# A nanobody against a bacterial single-stranded DNA-binding protein

The starting design was a 117-residue nanobody that laid its CDRs and part of its framework across the strands of a bacterial single-stranded DNA-binding protein. All structures and binding outcomes here come from computation, not experiment.

Target: MKNQVTLIGYVGSEPETRAYPSGDLVTSISLATSEKWRDRQSNELKEHTEWHRVVFRDRGGFKLGLRAKDLIQKGAKLFVQGPQRTRSWEKDGIKHRLTEVDADEFLLLDSVNKASEPSATDDAGSQTNWAQTYPEPDF

Starting nanobody: QWQLVESGGGLVQAGGSLRLSCTASGFTFSKYPMGWYRQTAGNEREWVAFILNEDITDYADSVKGRFTISRDNAKNTVYLQMNSLKPEDTAVYYCAAFRLDSLRSSWGQGTPVTVSS

Predicted complex (target, then binder):
């Protein structure tokens, strides 16, 4: 069986980050994907925008939540992959559901416009310099 | 060492077509998403196209419908088919390999494209 969502879209909200007592971070965004087509019947240009909740979690030494906090800004073009998760709970007799993409990875597609060139081509082996680790947040 | 070598640029009249190629070496090509960027003098690089595989591609609005990105994993090569070229498409085109655990893409040297009016 397979549970994998792939999204390419624009970040629609400022990222929101929470820290657990363990020091693990979770960063959440809304991601917009849009489709445009011309309706053959009406000849009108149609557009549909779907909003996705995407979460990025630290997983042991893999600091995806921290990297998302550091790198993602509202308006960025983003590639995301991960499983779809739905959480359910009941409060005051009302059922609540929240569907989100629990990201395994992301890429900032348009962030290269901010990066210095041509030094990027010689940095293939520098694992220690590619990411800044945020200090542990106060709890 | 990750190496990317672009080719296929040149001079073309408006409305014409070019096909850019980028050959990769030094890494397992099929594992990494690829892209094309372009840059005019005095400006920052602009994202043009993205490909993970034949089913997962995306384009900048300015080129959507005119440009097609593709890849051939057997040849370690990514392509950009550019149709209906306009003078504003004049730029140096760069191939990029996206490194999932890095802030930085690996780049080729660029291939110049000039579209004359």
């Amino acid at each position: 069986m397979k549970n994998q969502v792939t999204l390419i879209g624009y970040v629609g909200s400022e990222p929101e980050t929470r820290a657990y007592p363990s020091g693990d971070l979770v960063t959440s965004i809304s991601l917009a994907t849009s489709e445009k087509w011309r309706d053959r019947q009406s000849n009108e240009l149609k557009e549909h925008t779907e909003w996705h909740r995407v979460v990025f979690r630290d997983r042991g030494g893999f600091k995806l939540g921290l990297r998302a906090k550091d790198l993602i800004q509202k308006g960025a073009k983003l590639f995301v992959q991960g499983p779809q998760r739905t959480r359910s709970w009941e409060k005051d007799g009302i059922k609540h559901r929240l569907t989100e993409v629990d990201a395994d990875e992301f890429l900032l597609l348009d962030s290269v416009n901010k990066a210095s060139e041509p030094s990027a081509t010689d940095d293939a082996g520098s694992q220690t310099n590619w990411a800044q680790t945020y200090p542990e947040p106060d709890f | 060492q990750w190496q990317l070598v672009e080719s296929g640029g040149g001079l073309v009249q408006a409305g014409g077509s070019l096909r850019l190629s980028c050959t990769a070496s030094g890494f397992t090509f099929s594992k990494y998403p690829m892209g094309w960027y372009r840059q005019t003098a005095g400006n920052e690089r602009e994202w043009v196209a993205f490909i993970l595989n034949e089913d997962i591609t995306d384009y900048a609005d300015s080129v959507k419908g005119r440009f097609t990105i593709s890849r051939d994993n057997a040849k370690n090569t990514v392509y950009l088919q550019m149709n209906s070229l306009k003078p504003e498409d004049t730029a140096v085109y760069y191939c990029a390999a996206f490194r999932l655990d890095s802030l930085r893409s690996s780049w080729g040297q660029g291939t110049p494209v000039t579209v004359s009016s």

Numbering runs sequentially along each chain, not by an antibody scheme. The binder's Pro33, Trp47, Phe50, Leu52, Phe98 and Leu100 covered a hydrophobic patch formed by target Ile8, Phe79, Leu107 and Leu109. At its rim, binder Asp58 formed a salt bridge with target Lys77.

## F98I

Phe98, in the binder's CDR3, rested on target Leu107 and Leu109. With isoleucine there, predicted binding was far weaker than the starting design's. No reliable pose emerged, suggesting that a shorter, branched side chain could not cover the leucines as the ring had.

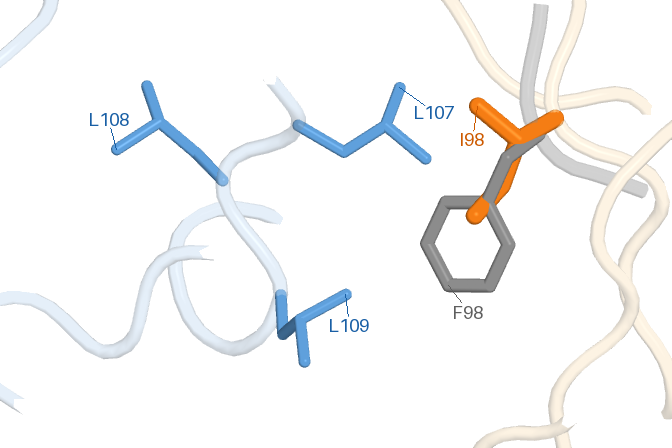
F98I on the earlier pose, with the old side chain gray, the new one orange, and target Leu107, Leu108 and Leu109 blue. Each close-up shows one of several predicted models, with close polar atoms joined by dashes; a bond that most other predictions lack is treated as absent in the text.

## P33M, F50M and F98N

Binder Pro33 touched target Leu107, while binder Phe50 spanned the patch and Phe98 covered its leucines. Together, these mutations made the modelled interaction much weaker. The binder had no credible placement, plausibly because two central rings were gone.

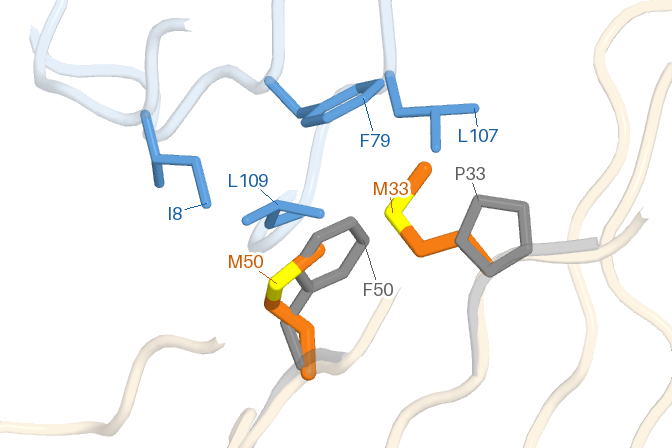
F50M and P33M on the earlier pose, near target Ile8, Phe79, Leu107 and Leu109.

## T57V and L100W

Binder Thr57 grazed target Ile8, and binder Leu100 lay against target Glu105 and Leu107. Swapping in this pair was predicted to give a stronger binder, which became the current lead.

The pose shifted, and Trp100 kept the leucine's partners while reaching target Phe79. Val57 made no lasting contact, so the broader indole is the likelier cause, though neither mutation was tested alone.

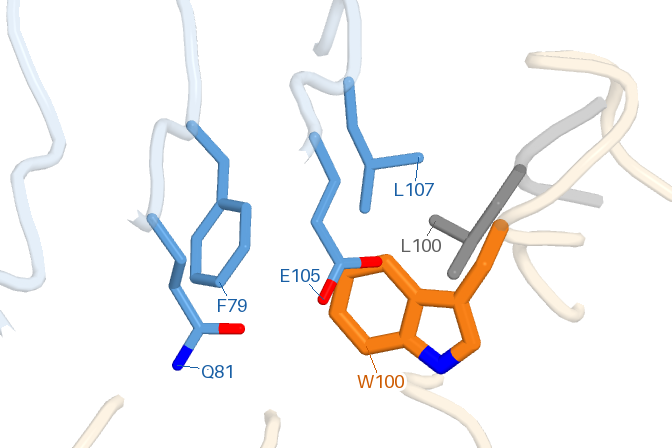
L100W beside target Phe79, Gln81, Glu105 and Leu107.

## F50L and I56L

In the binder's CDR2, Phe50 covered the patch and Ile56 touched target Thr6. With leucine at both, the modelled complex seemed far more loosely bound and had no dependable pose. Hydrophobicity alone apparently could not replace the original shapes.

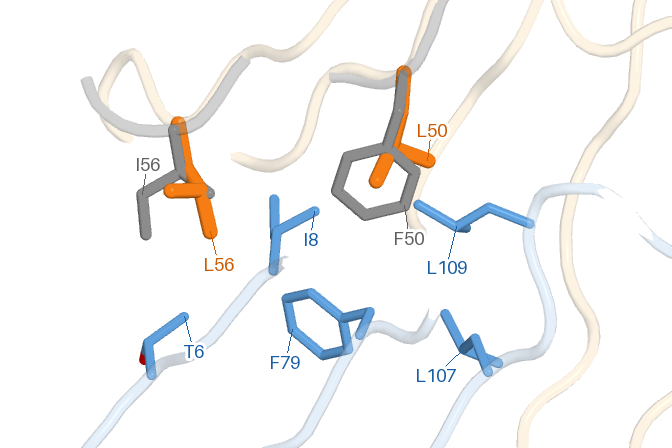
F50L and I56L on the earlier pose, near target Thr6, Ile8, Phe79 and Leu107.

## D101N

Asp101, in the binder's CDR3, had no steady partner. For this variant, expected binding was on par with the current lead's, and it was not kept.

In a shifted pose, Asn101 met target Leu64 and Glu105 and hydrogen-bonded to target Arg67 and the Phe106 backbone. Losses elsewhere, including binder Leu103's contact with target Arg67, may have offset these gains.

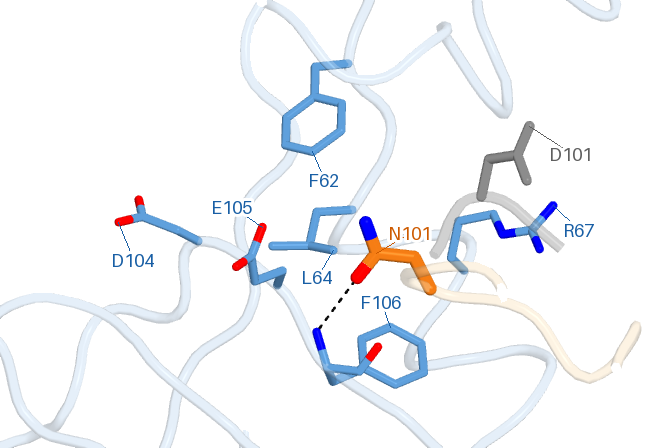
D101N among target Leu64, Arg67, Glu105 and Phe106.

## D58W

Binder Asp58 touched target Ile8 and paired with target Lys77. Relative to the current lead, tryptophan weakened the predicted interaction. Trp58 still reached Ile8, but the pose moved and the salt bridge disappeared, which probably explains the cost.

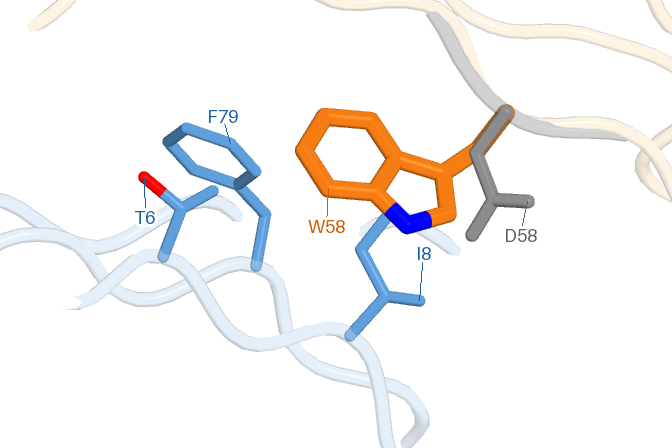
D58W near target Thr6, Ile8 and Phe79.

## I56R, D58P and R99K

Binder Ile56 and Asp58 engaged target Thr6, Ile8 and Lys77, while binder Arg99 only brushed target Leu107. These substitutions were predicted to leave a much weaker binder. No convincing pose remained; proline removed the salt-bridging acid and may also have distorted CDR2.

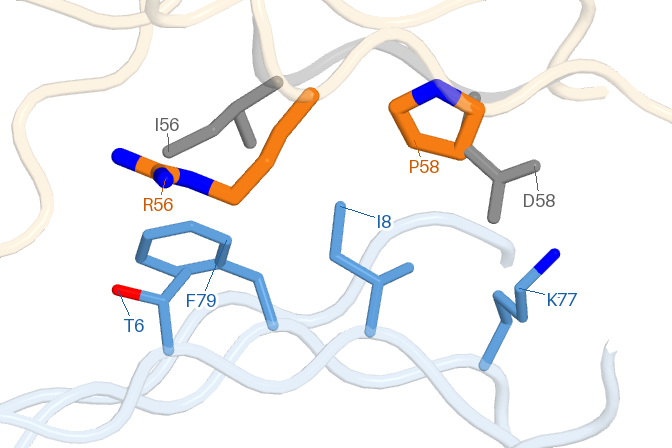
I56R and D58P on the earlier pose, near target Thr6, Ile8 and Lys77.

## F50M, I56L and R104N

Binder Phe50 sat on the patch and Ile56 on target Thr6, while binder Arg104 had no regular partner in the current lead. With all three replaced, the computed complex seemed far looser and could not be placed reliably. Suspicion again fell on the missing Phe50 ring, though I56L also recurred.

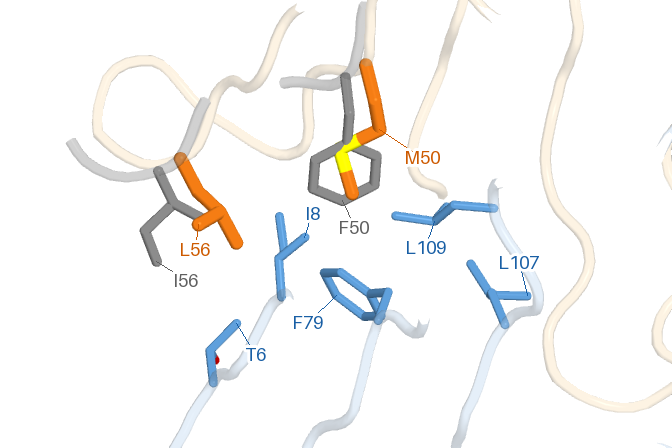
F50M and I56L with target Thr6, Ile8, Phe79, Leu107 and Leu109.

## I56Y, R99K and L103Y

Binder Ile56 touched target Thr6, binder Arg99 skimmed target Leu107, and binder Leu103 leaned on target Arg67 and Phe106. This variant was expected to bind more weakly than the current lead.

Tyr56 and Lys99 kept the old contacts in a shifted pose, and Tyr103 added target Leu64, Leu71 and a backbone hydrogen bond with Leu108. The contacts do not explain the decline.

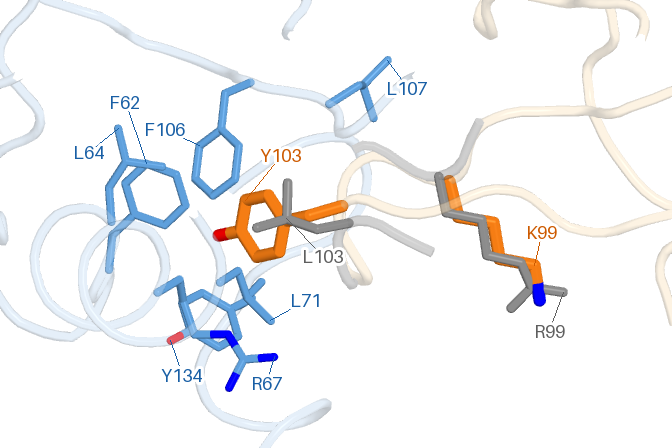
L103Y and R99K near target Leu64, Arg67, Leu71, Phe106 and Leu107.

## Y59W and F98W

Binder Tyr59 just reached target Lys77, and binder Phe98 covered the patch's leucines. Two tryptophans made the predicted interaction neither stronger nor weaker, so the current lead stood.

Trp59 stayed peripheral, while Trp98 held both leucines and hydrogen-bonded to the target's Leu108 backbone. Position 98 apparently tolerated a larger aromatic ring.

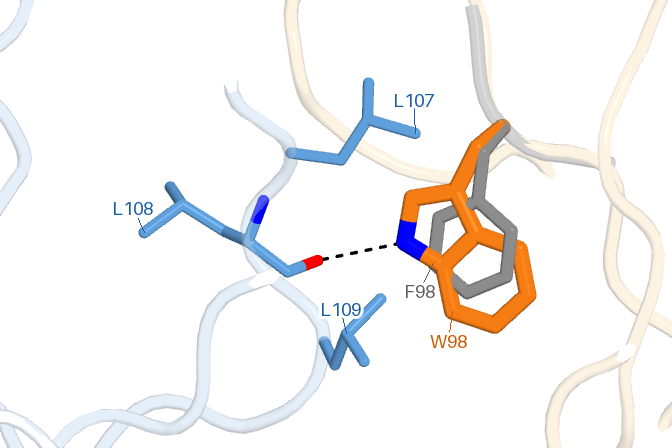
F98W against target Leu107, Leu108 and Leu109.

## R104F

Binder Arg104 lacked a stable contact. Swapping in phenylalanine was predicted to leave an equally good binder, and it was not retained. Phe104 found target Gln132, and binder Trp100 gained target Pro137 and Phe139, but binder Leu103 lost target Arg67. These peripheral exchanges seemingly added little.

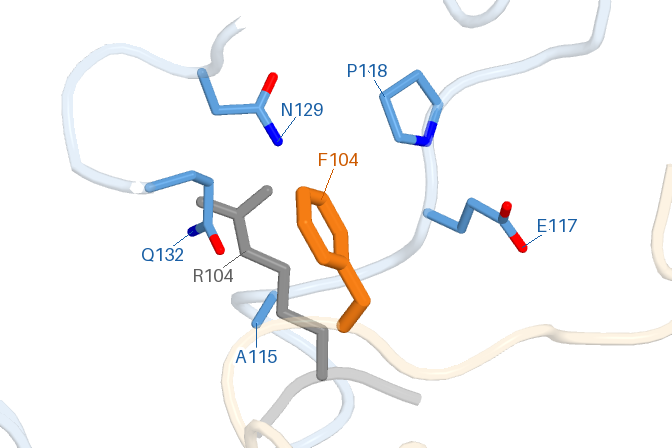
R104F near target Glu117, Pro118 and Gln132.

## F98H, W100V and R104H

Binder Phe98 and Trp100 together covered target Phe79, Glu105, Leu107 and Leu109; binder Arg104 was unengaged. With these mutations, the modelled complex seemed more loosely bound.

His98 lost Leu109, Val100 kept the tryptophan's partners, and His104 met target Trp130. Thinner hydrophobic cover at 98, 100 or both is a reasonable explanation.

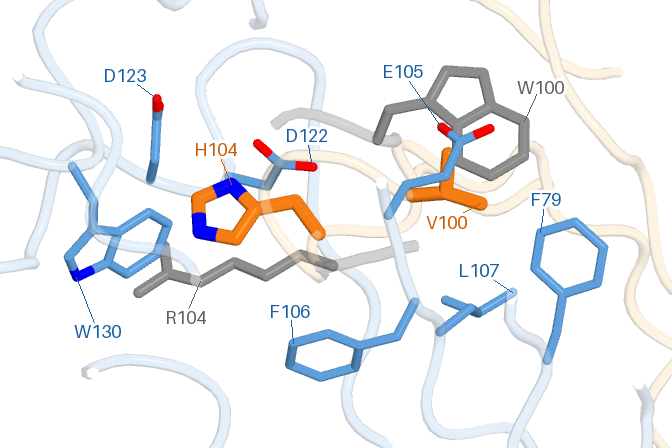
W100V and R104H with target Phe79, Glu105, Leu107 and Trp130.

## F98Y, D101N and L103Y

In the binder's CDR3, Phe98 lay on the patch's leucines, Asp101 had no firm partner, and Leu103 touched target Arg67 and Phe106. Expected binding was stronger than the current lead's, and all three mutations were carried forward.

Tyr98 kept both leucines, Asn101 hydrogen-bonded to the target's Phe106 backbone, and Tyr103 met target Leu108 and hydrogen-bonded to target Glu117. The shifted pose also brought the framework against target Asp110 and Lys114. Since D101N alone was neutral and L103Y had appeared in a weaker variant, the gain may reflect Tyr98 or the combination.

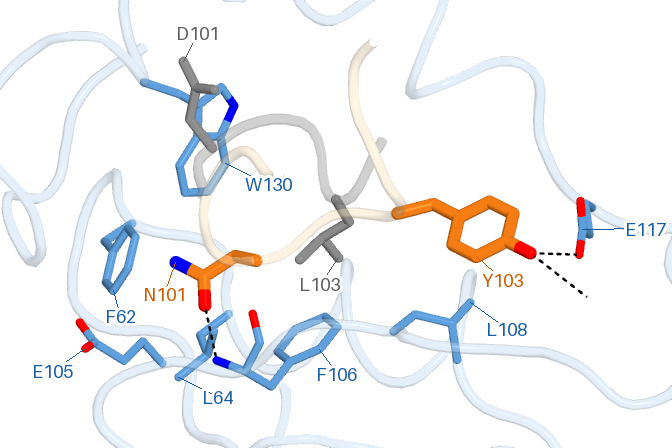
L103Y and D101N among target Leu64, Glu105, Phe106, Leu108 and Glu117.

## P33R and N101H

Binder Pro33 touched target Leu107, and binder Asn101 held the target's Phe106 backbone. Relative to the current lead, this pair left the computed interaction about the same and was set aside.

Arg33 added a salt bridge with target Glu105 and a hydrogen bond to target Gln81, whereas His101 traded the asparagine's contacts for target Phe62. Gain and loss may have cancelled.

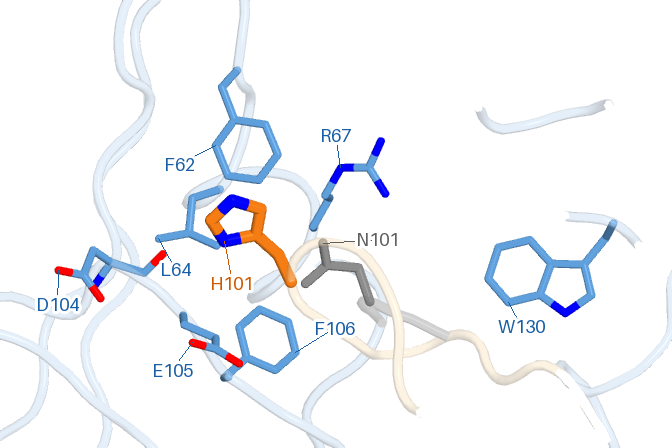
N101H near target Phe62, Glu105 and Phe106.

## Y32L and F50W

Binder Tyr32 had no consistent contact, while binder Phe50 occupied the middle of the patch. These replacements were predicted to give a far weaker binder, with no trustworthy pose. Tryptophan was perhaps too bulky there, although Y32L may have contributed.

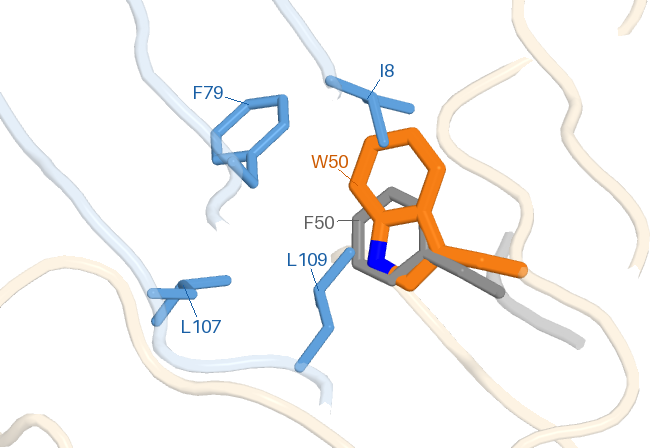
F50W with target Ile8, Phe79, Leu107 and Leu109.

## Y32R

The unengaged Tyr32, in the binder's CDR1, was next changed alone. With arginine, the modelled complex seemed more tightly bound, and this variant became the current lead.

Arg32 formed a salt bridge with target Glu136, and the adjusted pose brought CDR3 against target Pro118, Tyr134 and Pro137. The charge pair probably helped secure the target's acidic C-terminal tail.

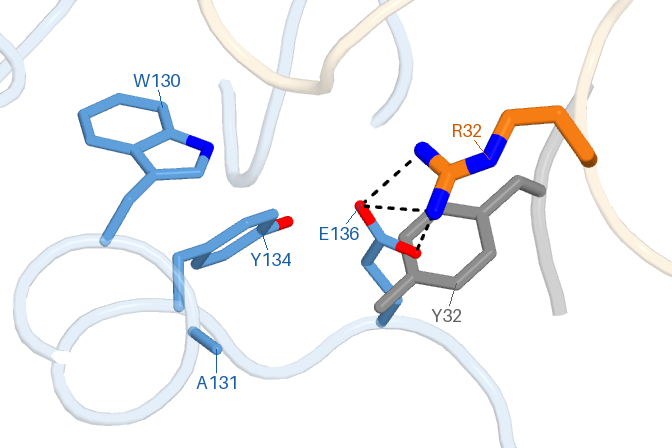
Y32R near target Trp130, Tyr134 and Glu136.

## K31V and N101Y

Binder Lys31 rested on target Phe139, and binder Asn101 hydrogen-bonded to target Arg67 and Phe106. Predicted binding for this variant was far weaker than the current lead's.

Val31 lost Phe139. Tyr101 packed broadly and kept the backbone pairing with Phe106, but lost the other hydrogen bonds and target Tyr134. Since the His101 variant had shed such bonds without a net cost, disturbed tail contacts may have mattered too.

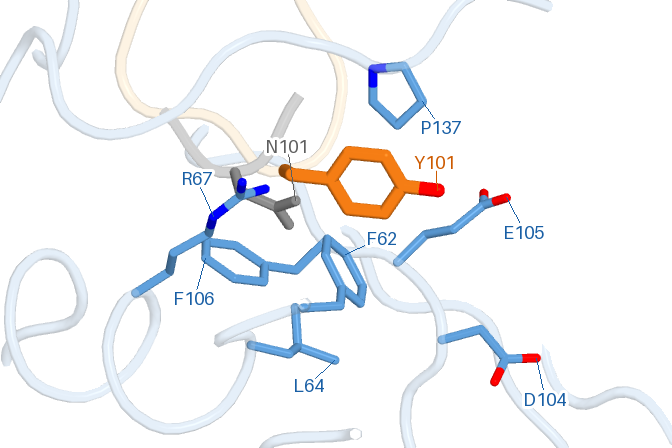
N101Y among target Phe62, Leu64, Arg67, Phe106 and Pro137.

## What this target wants from a binder

The best design carried Y32R, T57V, F98Y, L100W, D101N and L103Y. Its interface was confidently modelled, and its predicted binding was far stronger than the starting design's.

Final nanobody: QWQLVESGGGLVQAGGSLRLSCTASGFTFSKRPMGWYRQTAGNEREWVAFILNEDIVDYADSVKGRFTISRDNAKNTVYLQMNSLKPEDTAVYYCAAYRWNSYRSSWGQGTPVTVSS

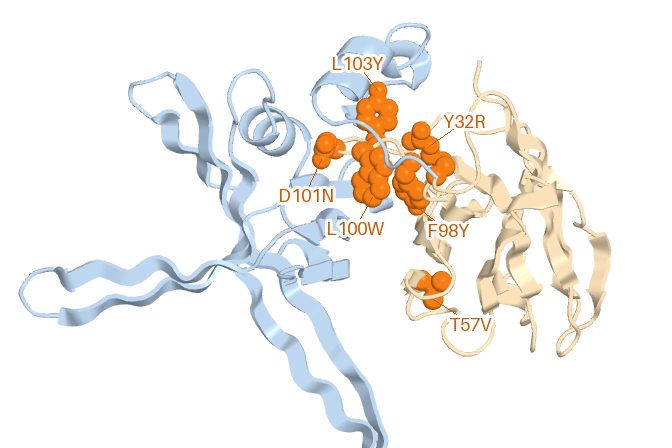
The final complex, with the target pale blue, the binder pale orange and the side chains changed from the start as orange spheres.

The predictions favored aromatic cover for target Ile8, Phe79, Leu107 and Leu109. On the binder, that meant phenylalanine at 50, tryptophan at 100, and tyrosine, phenylalanine or tryptophan at 98. Around this core they favored complementary charges: binder Asp58 opposite target Lys77, and binder Arg32 opposite target Glu136. Binder Asn101 and Tyr103 fitted along the target's Phe106 to Leu108 strand, though they were part of a gain only alongside Tyr98.

The predictions disfavored smaller side chains at binder position 98, losing the acid at 58, and the K31V and N101Y pair. Every variant that replaced binder Phe50 lost its pose, although each carried other mutations too. Extra contacts alone did not guarantee better predicted binding; the favored designs kept the aromatic core and built outward from it.